The starting design is a 123-residue nanobody (VHH) directed at large ribosomal subunit protein bL25. All structures and binding effects described here are computed predictions, and none has been measured.

Target sequence: MTIEIQAQQRADQGSSASRRLRRAGVVPGVVYGAGKAAVAISFDHNTLYYALQKEGFHSSILNLVIDGATEQVFVRDVQMHAFKPQVQHIDFQRVDANTVIEAKVPFKFINGEISPAVKMNGKIIGHLLNAAVVRCLPANLPAAIEVDLSTLVAGESVHLSSIKLPEGVEFASLRSGKDLSVARA

Starting nanobody: QVQLVESGGGLVQAGGSLRLSCTASGRTSNIGAMAWFRQAPGKERDRVSAIHFLFGKTWYHDSVKGRFTISRDNAKNTVYLQMNSLKPEDTAVYYCAAYVFSPRSPGDYDLYWGQGTQVTVSS

In silico complex, binder last:
């Protein structure tokens, strides 16, 4: 099932226009890609936030409706306040089935409670990253990346290079040589 | 209406560890984030750590990075603060807070507080 989200095209741009929109409960955004000009858009904050809570929103192809016209897009980036539950900006990229995309995909941590770190040493596993950027064709975009913590030992970390990915999917940071830590005991 | 109950405070030696818990009850469906604050005697209440419910994004004050870890158990509406390598300057009353969406004002929130739990780190 394809998720639909309503947006309005906006004319105002820039940092002070964006601050005014956010104070009014409106989230500024942009849609770009597929060889078309970028379009500035806006959303009702709470409507957008509720949609973002839906599983798979960040990692699925969406129907973005701008003033009645529908485009297929995916979420490229979501800018959140550091600690308040406020969306500051959202970027969408238009789908092109033959072009590799980069998208931020959440981790789903499983089996931490049965890990040696927890069962034997009473540790709480720290999640250092809750999502990572992947590269893939749009059809291969996963909704989430499972991270199995069942073998994590106290004092050890899980790195991106040790995570099993679906076929056709790679971590963007590994491509650039950065093997980030994802979880630590 | 959200109620927050903290637990896990106490007395600990410097270098030790404590785990704080905060369980939310009541109308919890609109919680967007939870945070830990602390207040030492004679000082203002400072934010220590926060976790977004949306994407699990975490935030830490510079004074606790690498020592404190915030985490969440969605099934129990519980947020934890694992405090390692504790120092005497970490001594404070620790408060749990919840950021709850305001249904009347998009983008706004109400902040709900727990009663606080004392953490004392002896040298």
């Amino acid at each position: 099932m394809t998720i639909e989200i309503q947006a309005q095209q906006r004319a105002d741009q820039g940092s002070s226009a964006s601050r005014r929109l956010r104070r009014a409960g409106v989230v500024p955004g942009v849609v770009y890609g597929a060889g078309k000009a970028a379009v500035a858009i806006s959303f009702d904050h709470n409507t957008l936030y509720y949609a973002l809570q839906k599983e798979g929103f960040h990692s699925s192809i969406l129907n973005l409706v701008i003033d009645g016209a529908t485009e297929q897009v995916f979420v490229r980036d979501v800018q959140m306040h550091a600690f308040k539950p406020q969306v500051q900006h959202i970027d969408f990229q238009r789908v092109d089935a033959n072009t590799v995309i980069e998208a931020k995909v959440p981790f789903k941590f499983i089996n931490g409670e049965i890990s040696p770190a927890v069962k034997m040493n009473g540790k709480i596993i720290g999640h250092l990253l809750n999502a990572a950027v992947v590269r893939c064709l749009p059809a291969n975009l996963p909704a989430a990346i499972e991270v199995d913590l069942s073998t994590l030992v106290a004092g050890e970390s899980v790195h991106l290079s040790s995570i099993k990915l679906p076929e056709g999917v790679e971590f963007a940071s590994l491509r650039s040589g950065k093997d980030l830590s994802v979880a630590r005991a | 209406q959200v109620q927050l109950v903290e637990s896990g405070g106490g007395l600990v030696q410097a270098g030790g560890s404590l785990r704080l818990s905060c369980t939310a009850s009541g109308r919890t469906s609109n919680i967007g984030a939870m945070a830990w604050f602390r207040q030492a005697p004679g000082k203002e209440r400072d934010r220590v750590s926060a976790i977004h419910f949306l994407f699990g994004k975490t935030w830490y004050h510079d004074s606790v990075k690498g020592r404190f870890t915030i985490s969440r158990d969605n099934a129990k509406n519980t947020v934890y603060l694992q405090m390692n390598s504790l120092k005497p300057e970490d001594t404070a009353v620790y408060y749990c807070a919840a950021y709850v969406f305001s249904p009347r004002s998009p983008g706004d929130y109400d902040l709900y507080w727990g009663q606080g739990t004392q953490v004392t780190v002896s040298s």

Residues are numbered sequentially along each chain, not by an antibody scheme. The nanobody sits over the target's His81–Gln86 loop and the helix carrying Asn46 and Tyr49. CDR2 covers target Met80 and Phe83 and reaches the helix, with framework residues also resting on Phe83. CDR1 and CDR3 meet at target Tyr49 and Pro85, and the CDR3 backbone hydrogen-bonds to Asn46 and Gln86. Each variant is built on, and compared with, the best design so far, called the template.

## Variant 1: Tyr99→Glu

Tyr99 in CDR3 rests against target Pro85. With glutamate there, predicted affinity decreases. No reliable pose emerges, but a short, charged side chain is probably a poor substitute for an aromatic ring against proline.

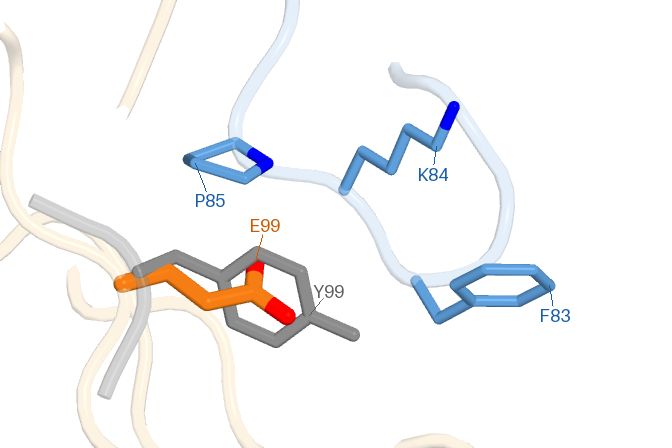
Tyr99→Glu near target Phe83, Lys84 and Pro85, with the old side chain gray, the new one orange and target residues blue. Here and below, any dashes link polar atoms that lie close in one sampled model; the description keeps to bonds found in a majority of the models.

## Variant 2: Phe55→Gln + Pro106→His

Phe55 in CDR2 lies against target His58, and Pro106 in CDR3 against target Gly25. The pair is predicted to bind worse. Its placement is uncertain, and the loss cannot be assigned to either mutation.

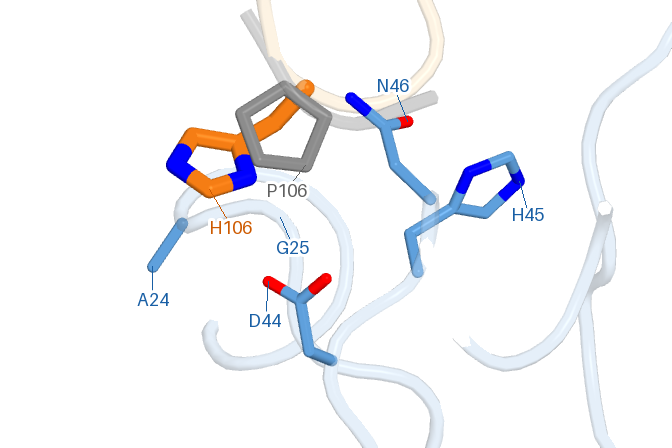
Pro106→His beside target Gly25, Asp44, His45 and Asn46.

## Variant 3: Phe55→Leu + Ser105→Asp

Phe55 contacts target His58, while Ser105 in CDR3 only grazes target Asn46. Together these mutations are expected to hurt. Without a dependable pose, either the missing ring or the added charge could be responsible.

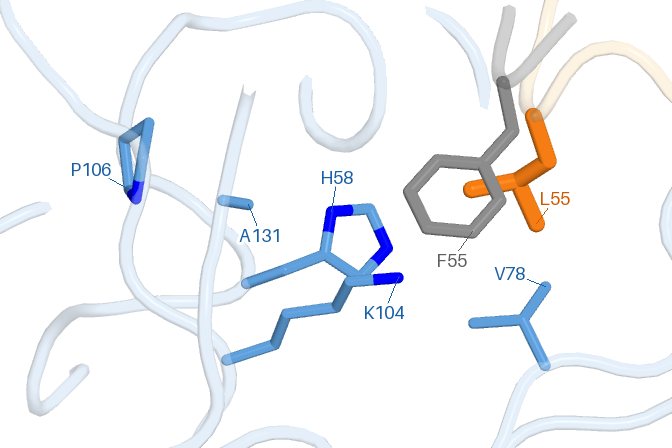
Phe55→Leu with target residues including His58 and Val78.

## Variant 4: His52→Ala

His52 in CDR2 sits against target Met80 and Phe83 and hydrogen-bonds to the backbone of His81 and Ala82. Alanine gives a predicted loss. The complex is not modelled with confidence, but a methyl group is probably too small to fill the space along this loop.

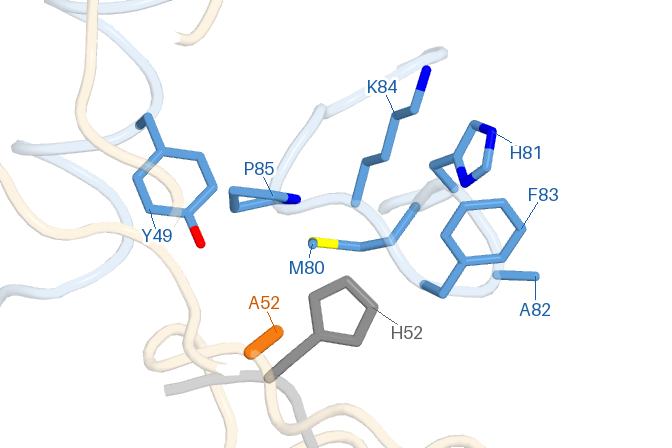
His52→Ala beside target Tyr49 and the Met80–Pro85 stretch.

## Variant 5: Tyr109→Phe

Tyr109 in CDR3 lies on target Lys84 and Pro85 and hydrogen-bonds to Lys84. Removing its hydroxyl increases predicted affinity, and this variant becomes the template.

Phe109 keeps both packing contacts. The bond to Lys84 goes, as does one from the binder's Gly32 backbone to target Tyr49. The hydroxyl may not have repaid the cost of shedding its water, though the contacts alone do not explain the gain.

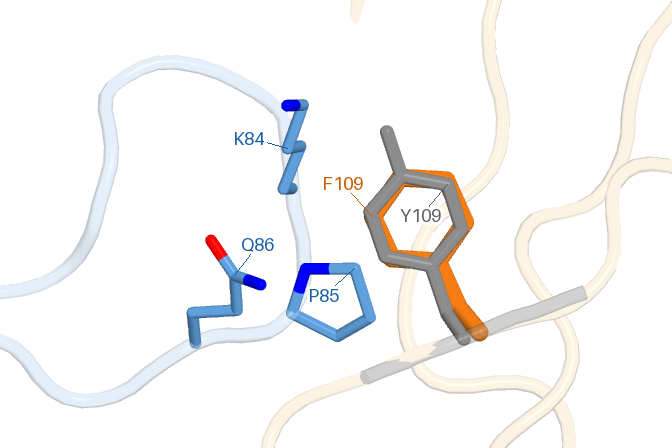
Tyr109→Phe next to target Lys84, Pro85 and Gln86.

## Variant 6: Tyr99→Phe

This mutation removes the hydroxyl from Tyr99, which leans on target Pro85. The result is a large predicted loss, with no trustworthy pose. Since glutamate also fares worse, the position may need ring and hydroxyl together, although the template shows no hydrogen bond from Tyr99 to the target.

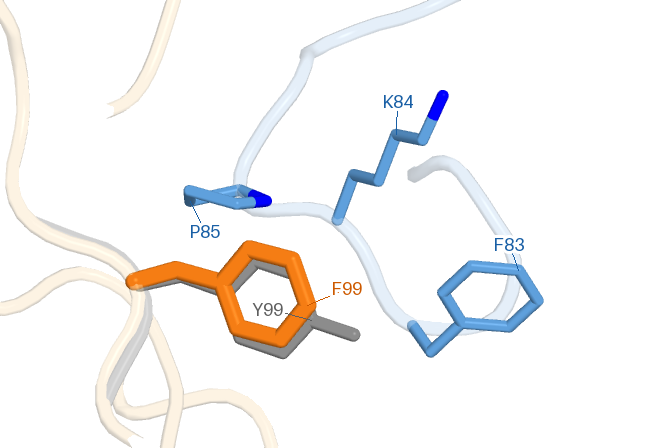
Tyr99→Phe, with the variant laid onto the earlier design's pose, near target Phe83, Lys84 and Pro85.

## Variant 7: Leu54→Val + Gly107→Ser

Leu54 in CDR2 nestles among target Tyr49, Leu52, Gln53 and Met80. In CDR3, the Gly107 backbone hydrogen-bonds to target His45, Asn46 and Gln86. The variant is expected to be a much weaker binder and cannot be placed reliably. Valine may lack the reach, or serine may disturb a backbone shape that suits glycine, but this pair cannot separate the two.

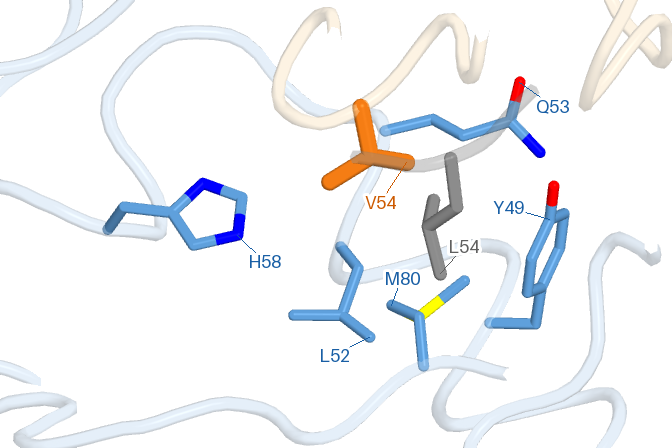
Leu54→Val among target Tyr49, Leu52, Gln53, His58 and Met80.

## Variant 8: Gly32→Ile

Gly32 in CDR1 makes only glancing contact with target Tyr49 and Pro85. Predicted affinity decreases sharply with isoleucine. No clear pose is available, but a bulky, branched side chain plausibly crowds the interface or distorts CDR1.

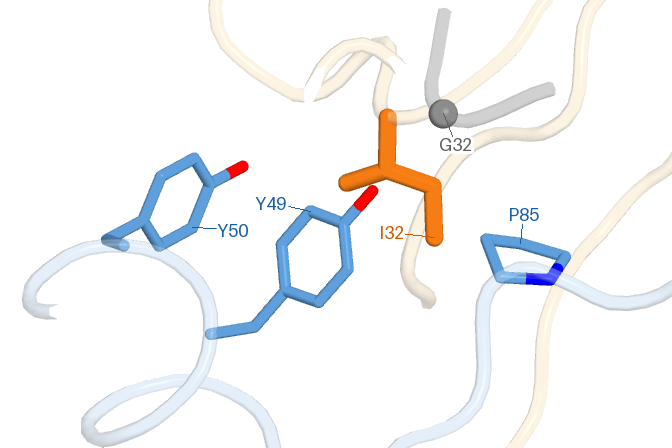
Gly32→Ile near target Tyr49, Tyr50 and Pro85.

## Variant 9: His52→Gln

In the template, His52 touches target Met80, Ala82 and Phe83 and hydrogen-bonds to the His81 and Ala82 backbone. Glutamine is predicted to bind better and is carried forward.

Gln52 still lies against Met80 and Phe83, and its backbone partners are now His81 and Lys84. Its flexible side chain may fit the contour of this target loop better than histidine's ring, while supplying bulk that alanine lacks.

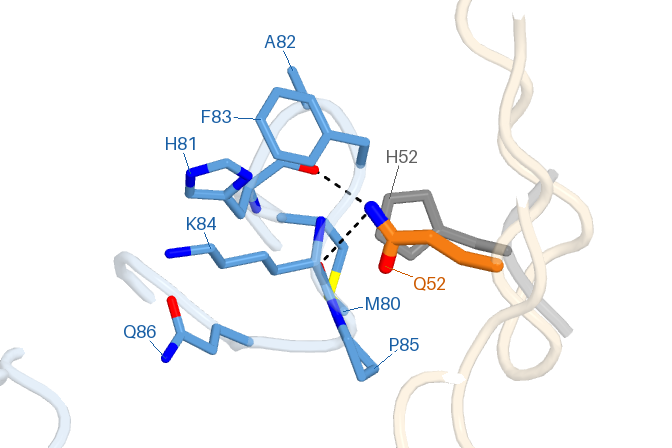
His52→Gln along target residues Met80 to Gln86.

## Variant 10: Leu54→Val

Here Leu54, which contacts target Tyr49, Leu52, Gln53 and Met80, changes alone. Valine is expected to hurt severely.

Of those partners, Val54 keeps only Tyr49. The binder's Gln52 also loses its packing against target Met80 and Phe83, and Phe55 leaves target Leu52. New contacts, from binder Arg19 to target Ile124 and from binder Phe101 to target Asn46 and Tyr50, do not compensate. Leucine's extra reach into this largely nonpolar patch probably keeps CDR2 seated.

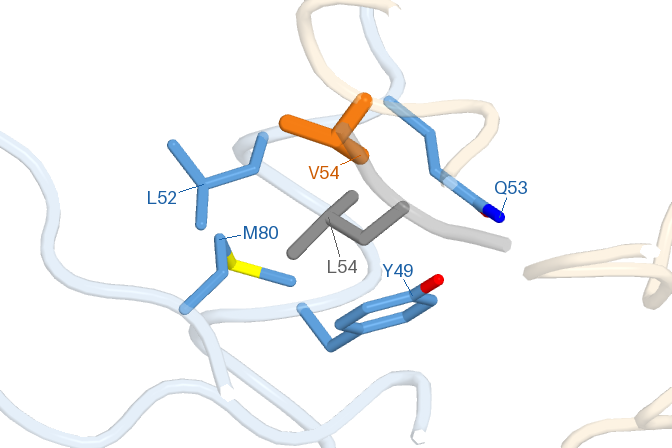
Leu54→Val facing target Tyr49, Leu52, Gln53 and Met80.

## Variant 11: Phe109→Trp

In the current template, Phe109 merely brushes target Gln86. Tryptophan leaves predicted affinity about the same, so phenylalanine stays. Trp109 reaches target Tyr49 and Pro85 and hydrogen-bonds to the Pro85 backbone. There seems to be room for a larger ring, but the added contacts bring no clear benefit.

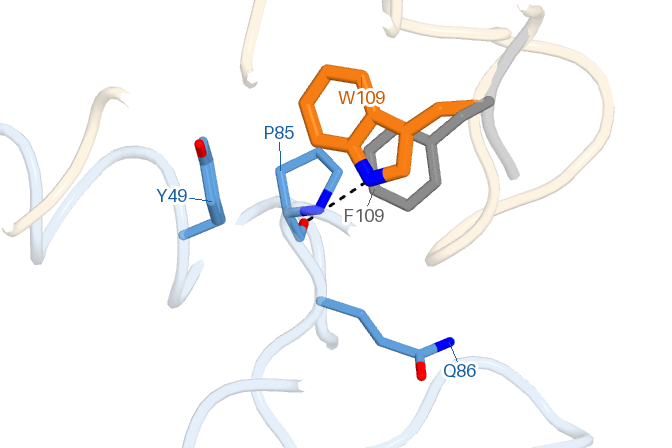
Phe109→Trp, with the old binder laid onto the new pose, near target Tyr49, Pro85 and Gln86.

## Variant 12: Phe101→Leu + Pro106→Ser

In CDR3, Phe101 rests on target Tyr49 and Pro85, while Pro106 just skims target Gly25 and Asn46. The pair yields a predicted gain, and both mutations enter the template.

Leu101 keeps Tyr49 and Pro85 and adds target Tyr50. Ser106 hydrogen-bonds to target Asp44 and to the backbone of His45 and Asn46, and sits against Asn46. Hydrogen bonds also appear from binder Asn30 to target Tyr50 and from the binder's Ser102 backbone to Asn46. A small hydroxyl side chain likely suits the polar start of this helix, and leucine may settle more easily against the two tyrosines. Neither mutation is tested alone, so the credit belongs to the pair.

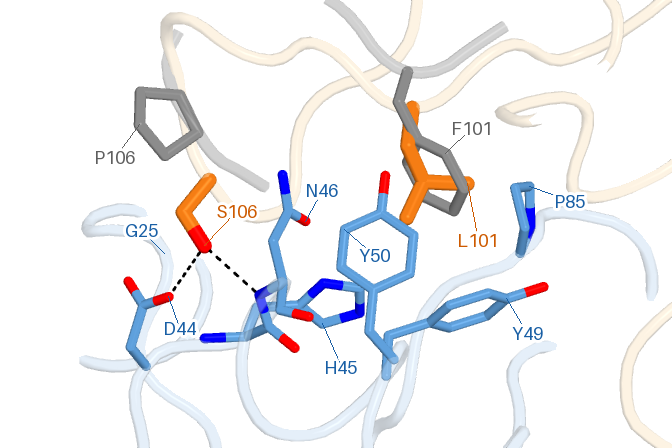
Phe101→Leu + Pro106→Ser with target Asp44, His45, Asn46, Tyr49, Tyr50 and Pro85.

## Variant 13: Gln52→Phe

Gln52 contacts target Met80 and Phe83 and bonds to the backbone of His81 and Lys84. Phenylalanine is predicted to bind about equally well, and the template keeps glutamine.

Phe52 lies on target Phe83, Lys84 and Pro85 without those hydrogen bonds. Binder Arg47 gains a bond to the Phe83 backbone, and Leu101 and Phe109 reach target Asn46 and His45 respectively. Meanwhile binder Ala50 leaves target Phe83, Trp59 leaves target Ala82, and Lys57 loses its bond to the target's Met80 backbone. These changes appear to cancel, suggesting that packing can stand in for hydrogen bonding here.

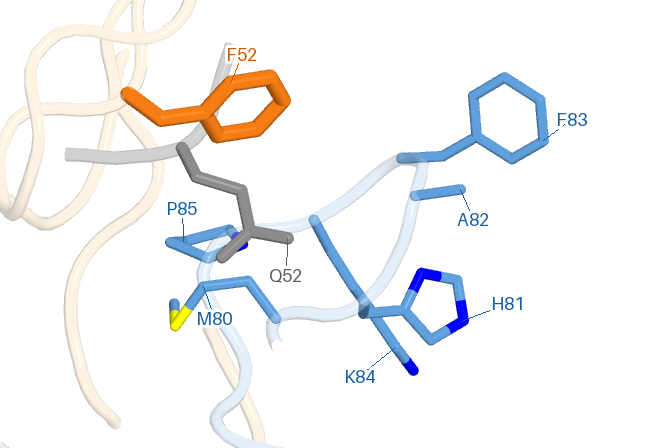
Gln52→Phe along target residues Met80 to Pro85.

## Variant 14: Ser105→Met

Ser105 has only marginal contact with target Asn46. Methionine is expected to make little difference and is not kept. It too only grazes Asn46, so this side chain probably lies outside the working interface.

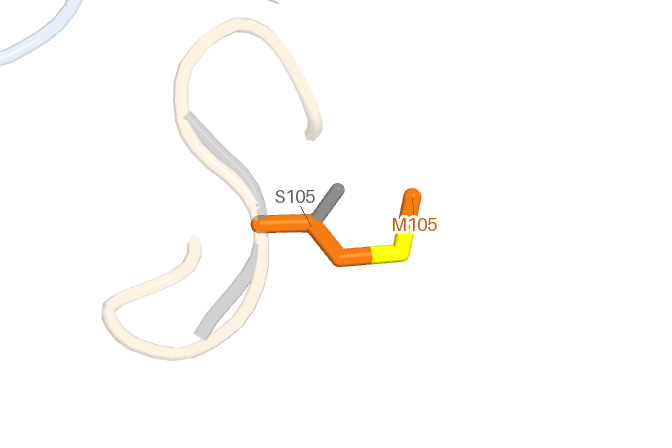
Ser105→Met, with no target residue close enough to be drawn.

## Variant 15: Leu54→Gly + Ser106→Gly

Leu54 sits among target Tyr49, Leu52, Gln53 and Met80, and Ser106 hydrogen-bonds to target Asp44, His45 and Asn46. Without these two side chains, the nanobody is predicted to bind far worse.

Gly54 scarcely reaches Gln53, and Gly106 keeps only faint contact with target Gly25, His45 and Asn46. A new bond from the binder's Gly107 backbone to His45 does not make up the difference. Given the result with valine, losing Leu54 could explain much of the drop, and the share due to Ser106 is unknown.

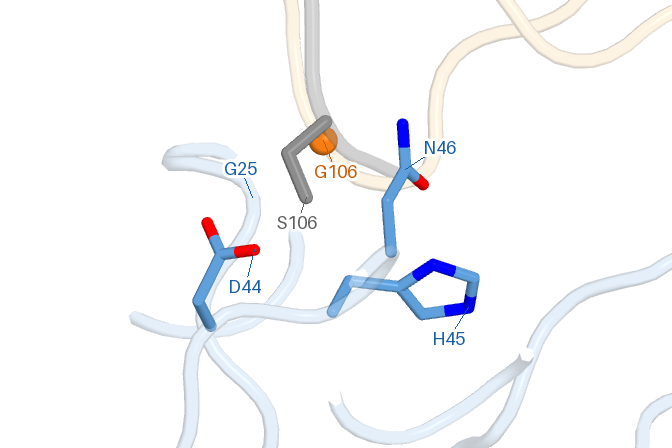
Ser106→Gly beside target Gly25, Asp44, His45 and Asn46.

## Variant 16: Ala33→Asp + Lys57→Leu

Ala33 in CDR1 touches target Pro85, and Lys57 in CDR2 hydrogen-bonds to the target's Met80 backbone. This variant is expected to be a weaker binder, so the template stands.

Asp33 contacts target Lys84 and Pro85, while Leu57 has no lasting partner. Binder Gln52 loses both bonds to the target backbone, and Ala50 comes away from target Phe83. Either a charge pressed against the loop or the missing lysine bond could unsettle CDR2.

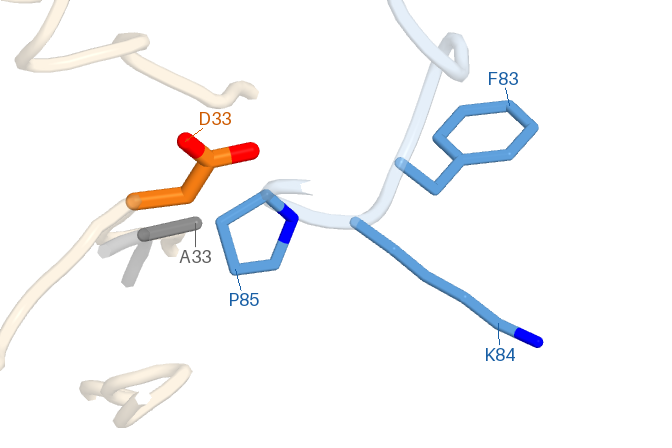
Ala33→Asp near target Phe83, Lys84 and Pro85.

## The final design

The best design is variant 12, which carries His52→Gln + Phe101→Leu + Pro106→Ser + Tyr109→Phe. It is predicted to bind far better than the start, although its modelled interface is only moderately confident.

Final nanobody: QVQLVESGGGLVQAGGSLRLSCTASGRTSNIGAMAWFRQAPGKERDRVSAIQFLFGKTWYHDSVKGRFTISRDNAKNTVYLQMNSLKPEDTAVYYCAAYVLSPRSSGDFDLYWGQGTQVTVSS

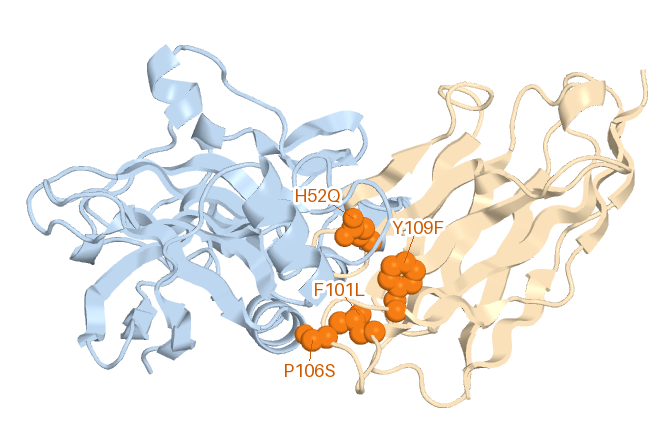
The whole final complex, with the target pale blue, the binder pale orange and side chains that differ from the start as orange spheres.

## What this target wants

The predictions favor a binder that grips both the target's Met80–Gln86 stretch and the neighbouring helix. Binder Leu54 bridges the two and appears to need leucine's nonpolar reach. Tyrosine is preferred at binder position 99, against target Pro85. Binder position 52 favors a substantial side chain along the loop, either glutamine bonding to its backbone or phenylalanine lying on it. Binder Arg47, Ala50 and Trp59 also surround target Phe83, but are untested.

In CDR3, the predictions favor phenylalanine or tryptophan over tyrosine at position 109. They also favor the combination of Leu101 against target Tyr49 and Tyr50 with Ser106 at the polar start of the helix. Binder position 105 accepts methionine without benefit.

The binder changes to avoid are shortening Leu54, replacing Tyr99 even with phenylalanine, trimming position 52 to alanine and putting a bulky residue at Gly32. Mutations at Ala33, Phe55, Lys57 and Gly107 bring predicted losses too, but are tested only in pairs, so the case for keeping each is weaker. Extra contacts or hydrogen bonds do not by themselves raise predicted affinity.